# Reshaping an antibody interface with a hydrolase-fold protein

Our target is an alpha/beta hydrolase-fold protein from Bacillota: MDTLRFLTEQAIPSLKQQFDLLENIKIILGGYSLAGLFALWASTQTKLFYGVAAASPSVWFPGWMEFEQQHPIQAQHVYLSLGDKEEHTKNAVMAVVGDNIRALHSRLAERGTDCTLEWNSGGHFKDSDMRAAKAFRWMMEEHT

We start from this antibody Fv, with each chain numbered sequentially: VH: EVQLVQSGAEVKKPGASVKVSCKASGYTFTDYYIYWVRQAPGQGLEWIGEIFPGSSLTNFNEKFKSRATLTVDTSTSTAYLELSSLRSEDTAVYYCARPAEEHYWGQGTLVTVSS VL: DIQMTQSPSSLSASVGDRVTITCKASQNIDRYLAWFQQKPGKAPKGLIRSASKLLSGVPSRFSGSGSGTDFTLTISSLQPEDFATYYCQQGDGYPWTFGQGTKVEIK

Co-folded model of the target and the binder:
Amino acid sequence: MDTLRFLTEQAIPSLKQQFDLLENIKIILGGYSLAGLFALWASTQTKLFYGVAAASPSVWFPGWMEFEQQHPIQAQHVYLSLGDKEEHTKNAVMAVVGDNIRALHSRLAERGTDCTLEWNSGGHFKDSDMRAAKAFRWMMEEHT
Amino acid sequence: EVQLVQSGAEVKKPGASVKVSCKASGYTFTDYYIYWVRQAPGQGLEWIGEIFPGSSLTNFNEKFKSRATLTVDTSTSTAYLELSSLRSEDTAVYYCARPAEEHYWGQGTLVTVSS
Amino acid sequence: DIQMTQSPSSLSASVGDRVTITCKASQNIDRYLAWFQQKPGKAPKGLIRSASKLLSGVPSRFSGSGSGTDFTLTISSLQPEDFATYYCQQGDGYPWTFGQGTKVEIK
Repeated sequence: MDTLRFLTEQAIPSLKQQFDLLENIKIILGGYSLAGLFALWASTQTKLFYGVAAASPSVWFPGWMEFEQQHPIQAQHVYLSLGDKEEHTKNAVMAVVGDNIRALHSRLAERGTDCTLEWNSGGHFKDSDMRAAKAFRWMMEEHT
Repeated sequence: EVQLVQSGAEVKKPGASVKVSCKASGYTFTDYYIYWVRQAPGQGLEWIGEIFPGSSLTNFNEKFKSRATLTVDTSTSTAYLELSSLRSEDTAVYYCARPAEEHYWGQGTLVTVSS
Repeated sequence: DIQMTQSPSSLSASVGDRVTITCKASQNIDRYLAWFQQKPGKAPKGLIRSASKLLSGVPSRFSGSGSGTDFTLTISSLQPEDFATYYCQQGDGYPWTFGQGTKVEIK
């Protein structure tokens, strides 16, 4: 929404101009939890992002799976991860996160997107900084 | 080794229904979409729809949406396509496939619709 | 629906020839195009995904290129086992759609 408009219309053009960056540089957007979902959603809105690194993304969010079905993720490279205990939550709305992330990964693979689904040990809040770092490392090591 | 094994050929009359099965093995059935494609004799390929066995989430080609039903039985790792109100133009080989980094296809099921 | 148009509809070639098949999409599909090979009486077999990425076990004489609306499958040196019908398929927008096919025949 407004955050995406700021990134695409102000921040990125300004950074390219201010630092004389190449017009075709590879832009990766990443996030954890809700910010991970935002990164996935942003990639449905624009082709600007070469890659999306979504760690433990909130893909349980109501309506997300149906929205992506009609507005596909456009990034060429997508990293997905989830803690192996996250789908065992007592919250029935969030408990679908495991099924949803597996379906999203399969849909991306069906389209031919370069994607992976990594499972981390533990629940949603364990080692979030480290899990985010792993996401960006995957983007850098296999795709540059 | 990934395998998709389909049910045998069917002969149906116009107005009937047909149910084609696709048994998967060699991978985690609930982790990947299965899609269905048909090919009329001497013709090209036409995508019917897909189902995610882990949640039964579906997508359909609008052409088939009113007549096609996709289901799964996760206990037997089997996907099903049911097509109702059959017409002679539904005569085709029906394929299941598991698309991903590898594309695995069933052997096909000939459905013949004749009066 | 996104329409996929292949050219030519058929061609005759000799073993060792370089063969080029084109596929045109009715709208920009970025790189979300796959190529399949089908021999008579057999299920299709995947060759290429994402316009240019060879699937496992596919011989290196097959290559794909293009993005946007125009795509090409190339067989650098045709072999006897390559005589088949080739299909492109777009994976950018539902419903997934196929080209009408290109039959490659022995000359």

The structures and binding outcomes we will discuss all come from computation, and none from measurement.

## The helix around target R107 and E110

Let's begin in light-chain CDR3, with W96Y. The tryptophan hydrogen-bonds to target E110 and rests against both E110 and R111.

This change is predicted to destabilize the complex severely, so we keep the starting design. The variant has no reliable binding arrangement for us to inspect. Presumably the smaller tyrosine cannot reproduce the indole's combination of broad surface and well-placed hydrogen-bond donor.

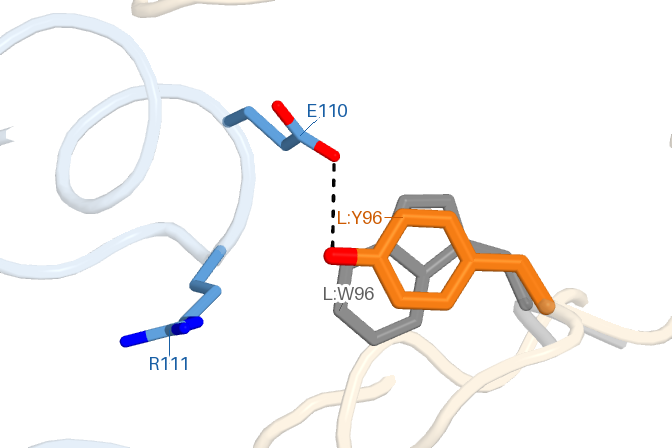
Light-chain W96Y beside target E110 and R111, with the old side chain in gray, the new one in orange and target residues in blue. Each close-up shows one of several predicted models, with close polar atoms joined by dashes; the discussion ignores those that don't recur across predictions.

Now take the opposite swap in heavy-chain CDR1, Y33W. The tyrosine lies across target A103, S106 and R107, hydrogen-bonding to R107 and, through its backbone, to S106.

The prediction is a more stable complex, and this becomes the best design so far. Tryptophan covers the same residues, keeps the bond to S106 and adds one to the backbone of A103. Nearby, heavy-chain Y35 gains bonds to target R107 and E110, while light-chain R49 and S50 lose theirs to target G112. The larger ring probably fits the helix better, though the surrounding adjustments may contribute.

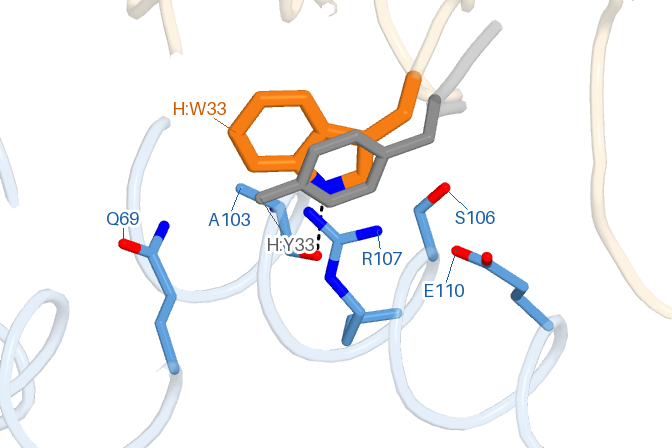
Heavy-chain Y33W with target A103, S106, R107 and E110.

## Heavy-chain CDR1 and the surrounding loops

With W33 in place, the next variant combines heavy-chain D31Y, Y32Q, E50Q and P99N. D31 grazes target R102 and S106, and Y32 grazes S106. E50 forms a salt bridge with target R107, and P99 sits against target E110.

Together, these changes are predicted to destabilize the complex, and we leave them behind. Y31 now leans on R102, Q32 hydrogen-bonds to S106, and N99 still meets E110. But Q50 hardly reaches R107, heavy-chain Y35 loses its bond to that arginine, and light-chain D30 loses its salt bridge to target K47. The lost charge pairs may outweigh the gains, although we cannot blame any single change.

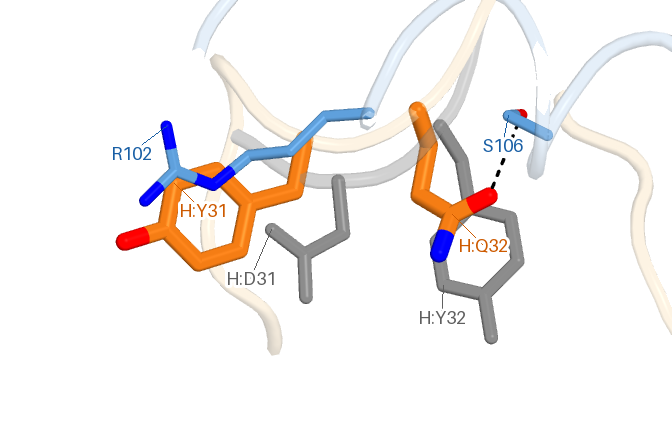
Heavy-chain D31Y and Y32Q near target R102 and S106.

Suppose we combine heavy-chain T30V with light-chain Y32A, S50T and Y94D. T30 only brushes target R102. Y32 lies against target P72 and R111 and bonds to the backbone of I73. S50 touches target G112, while Y94 rests on target Q69 and hydrogen-bonds to R107.

Here the predicted destabilization is large, and the set is dropped. No dependable docked structure emerges. Removing two aromatic rings plausibly strips away useful packing, but the individual effects remain entangled.

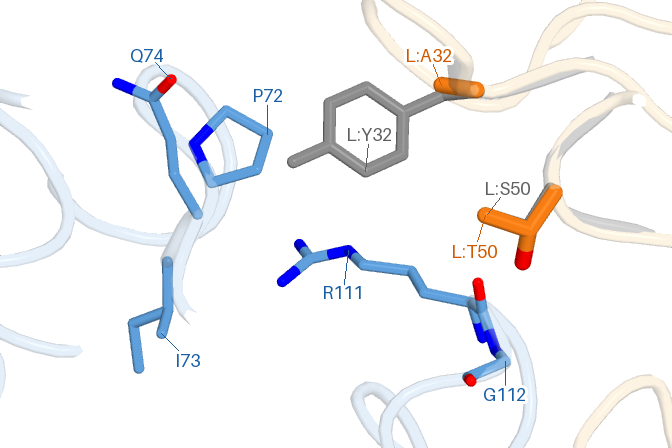
Light-chain Y32A and S50T, laid onto the earlier design's pose, with target P72, I73, R111 and G112.

What about heavy-chain D31R on its own? In the best design so far, remember, this aspartate makes only glancing contact with target R102 and S106.

Arginine is predicted to destabilize the complex strongly, so D31 stays. The new residue makes a backbone hydrogen bond to S106, while heavy-chain W33 loses its own. It also presses a positive charge against R102, and that repulsion is a likely part of the cost.

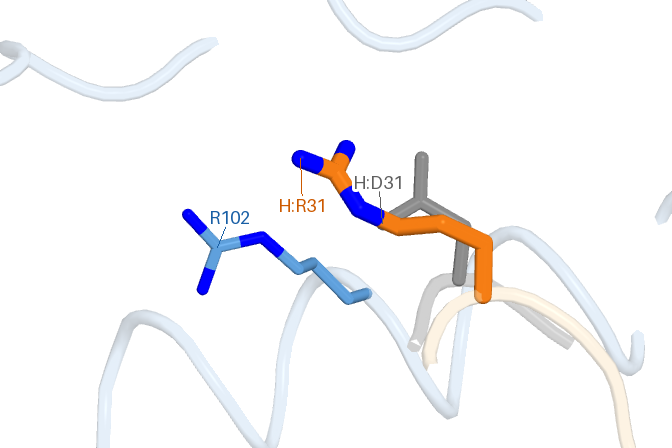
Heavy-chain D31R next to target R102.

Two residues along, we have heavy-chain W33E. This is the tryptophan that spans target A103, S106 and R107, with hydrogen bonds to A103 and S106.

The complex is predicted to be far less stable, and we retain W33. The variant cannot be placed on the target with confidence. You might expect glutamate to pair with R107, but this site seems to need the broad face of a ring.

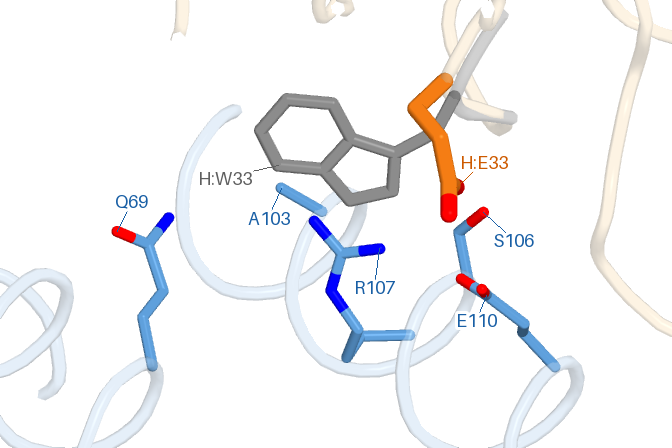
Heavy-chain W33E, laid onto the earlier design's pose, with target A103, S106 and R107.

## The light-chain side

Let's cross to the light-chain framework for R49Y. In the best design so far, this arginine hydrogen-bonds to the backbone of target A109 and touches G112.

The change is predicted to destabilize the complex and is set aside. Tyrosine preserves the G112 contact but loses the bond. Arginine's long, flexible side chain is probably better at reaching that backbone carbonyl.

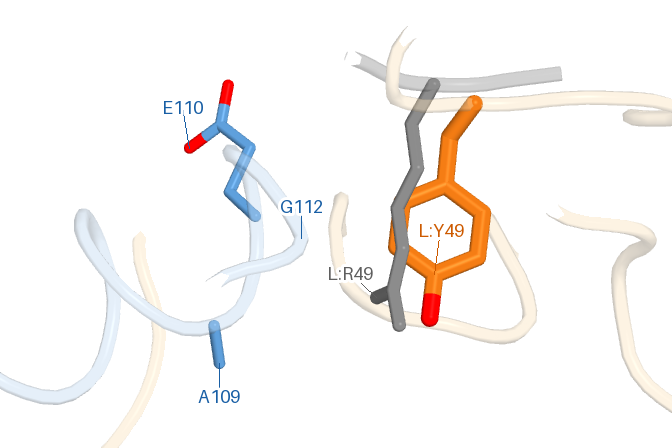
Light-chain R49Y with target A109, E110 and G112.

Next, light-chain Y94F removes just a hydroxyl. The tyrosine rests on target Q69 and hydrogen-bonds to R107.

Phenylalanine is predicted to stabilize the complex, so it joins heavy-chain W33 in the best design so far. The ring still meets Q69, and the bond to R107 is gone. Those contacts don't explain the gain. Perhaps the hydroxyl's bond never repaid the cost of taking it out of water.

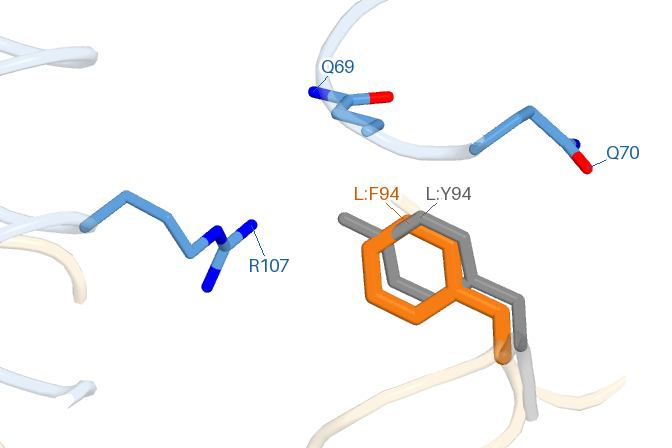
Light-chain Y94F with target Q69, Q70 and R107.

In light-chain CDR1, D30N replaces an acid with its amide. The aspartate forms a salt bridge with target K47.

We get a large predicted destabilization, and D30 is kept. Asparagine still hydrogen-bonds to K47 and has nearly the same shape, which suggests that the negative charge itself is what matters.

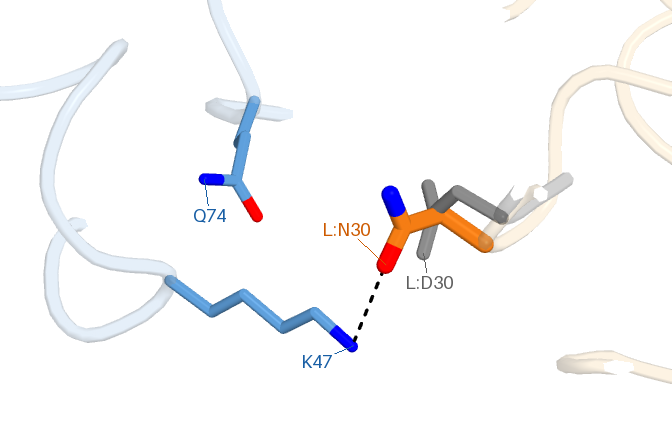
Light-chain D30N near target K47 and Q74.

Next door is light-chain R31S. The arginine hydrogen-bonds to the backbone of target Q74 and lies along Q76.

This variant is predicted to destabilize the complex, so we stay with arginine. Serine makes no lasting contact with the target, most likely because it is too short to reach that loop.

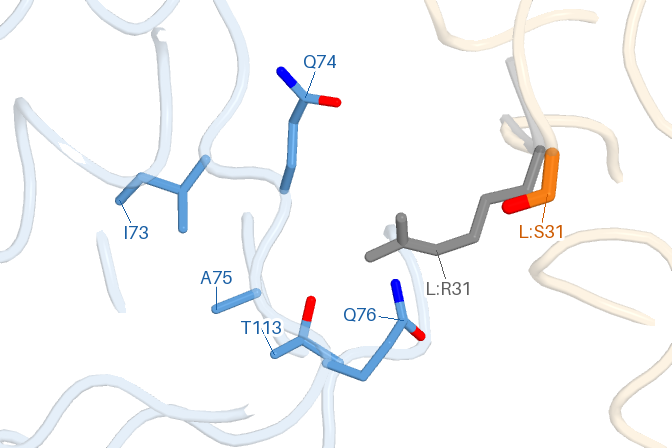
Light-chain R31S by the target loop containing Q74 and Q76.

We return to light-chain position 94 with F94I. The phenylalanine's partner is target Q69.

Predicted stability is essentially unchanged, and F94 remains in the best design so far. Isoleucine only skims Q69, so an aromatic ring appears to be dispensable here.

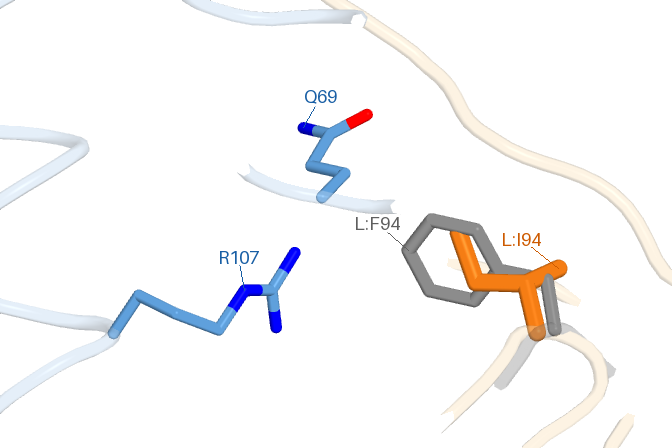
Light-chain F94I with target Q69 and R107.

## The rim and the center

Over in heavy-chain CDR2, consider G54R. The glycine has just a faint contact with target D99.

The change is predicted neither to stabilize nor to destabilize the complex appreciably, and we don't carry it forward. Arginine lies against target D99 and R102, bringing its positive charge close to that of R102. Added contact and repulsion may roughly cancel.

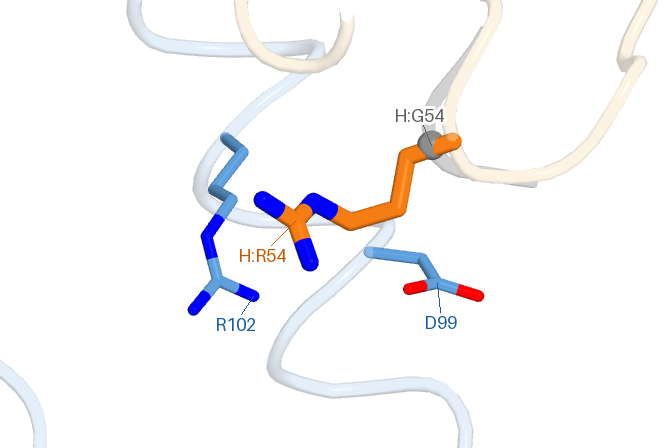
Heavy-chain G54R beside target D99 and R102.

Now for light-chain R31N, which replaces the arginine that reaches target Q76 and the backbone of Q74.

A less stable complex is predicted, and R31 stays. Like serine, asparagine finds no persistent partner on the target. Both results suggest that polarity is insufficient without arginine's reach, or perhaps its charge.

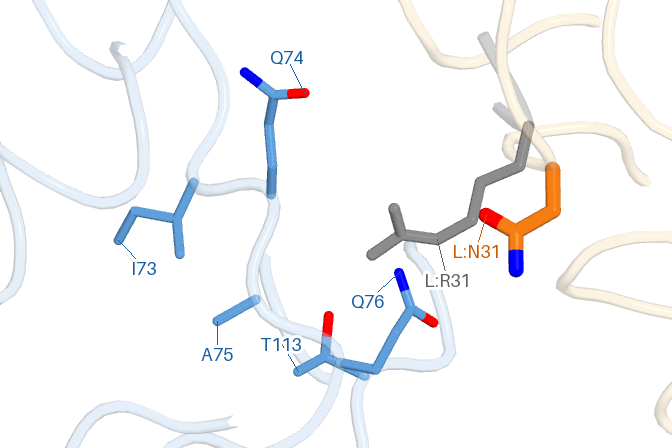
Light-chain R31N with target Q74, A75 and Q76.

Another variant combines heavy-chain W33F with light-chain Y32W, L55E and F94L. W33 covers target A103, S106 and R107, bonding to A103 and S106. Y32 meets target P72 and R111 and bonds to the backbone of I73. L55 has no consistent target contact, and F94 rests on target Q69.

This combination is predicted to stabilize the complex, and we keep it all. F33 retains the helix packing and the S106 bond, and W32 still meets P72 and R111, though the bonds to A103 and I73 disappear. E55 finds no steady partner. L94 touches Q69 and adds a hydrogen bond from its backbone to target Q70. Elsewhere, heavy-chain Y32 settles against target S106, and heavy-chain A100 against target A109 and E110. A closer overall fit may be responsible, but no single change can take the credit.

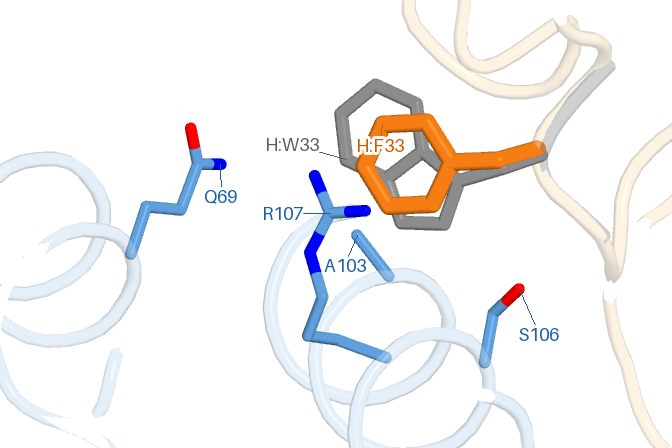
Heavy-chain W33F with target A103, S106 and R107.

## The whole interface

That variant is our overall best, predicted to form a far more stable complex than the starting design. Its net changes are heavy-chain Y33F and light-chain Y32W, L55E and Y94L.

Here is its sequence: VH: EVQLVQSGAEVKKPGASVKVSCKASGYTFTDYFIYWVRQAPGQGLEWIGEIFPGSSLTNFNEKFKSRATLTVDTSTSTAYLELSSLRSEDTAVYYCARPAEEHYWGQGTLVTVSS VL: DIQMTQSPSSLSASVGDRVTITCKASQNIDRWLAWFQQKPGKAPKGLIRSASKLESGVPSRFSGSGSGTDFTLTISSLQPEDFATYYCQQGDGLPWTFGQGTKVEIK

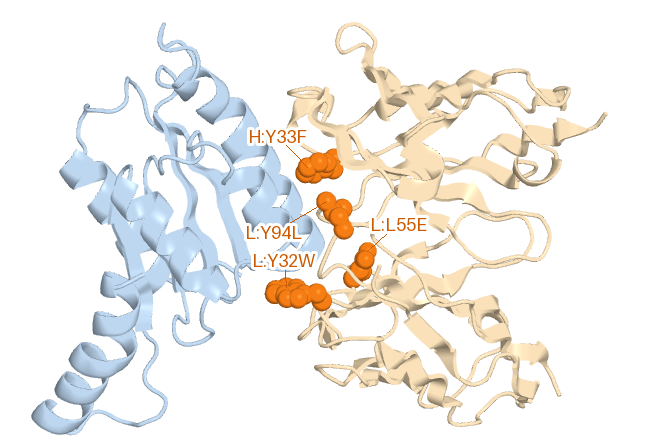
The final complex, with the target in pale blue, the binder in pale orange and side chains that differ from the start as orange spheres.

So what does this target want? Along its helix from A103 to R111, the predictions favor aromatic surfaces: tryptophan at light-chain 96, and tryptophan or, with the accompanying changes, phenylalanine at heavy-chain 33. The favored designs also keep a ring at light-chain 32. At light-chain 94, near target Q69, they carry a hydrophobic side chain that need not be aromatic.

Around that center, the predictions favor complementary charge and sufficient reach. That means an acid at light-chain 30 for target K47, and arginines at light-chain 31 and 49 for the target's backbone. Heavy-chain D31 and E50 pair with target R102 and R107 in the final model, although E50 is never changed alone.

The predictions argue against an acid at heavy-chain 33, an arginine at heavy-chain 31, and neutralizing light-chain 30 or shortening light-chain 31. They also caution us against prizing every hydrogen bond, since each step toward a more stable modelled complex gives up some hydrogen bonding along the way.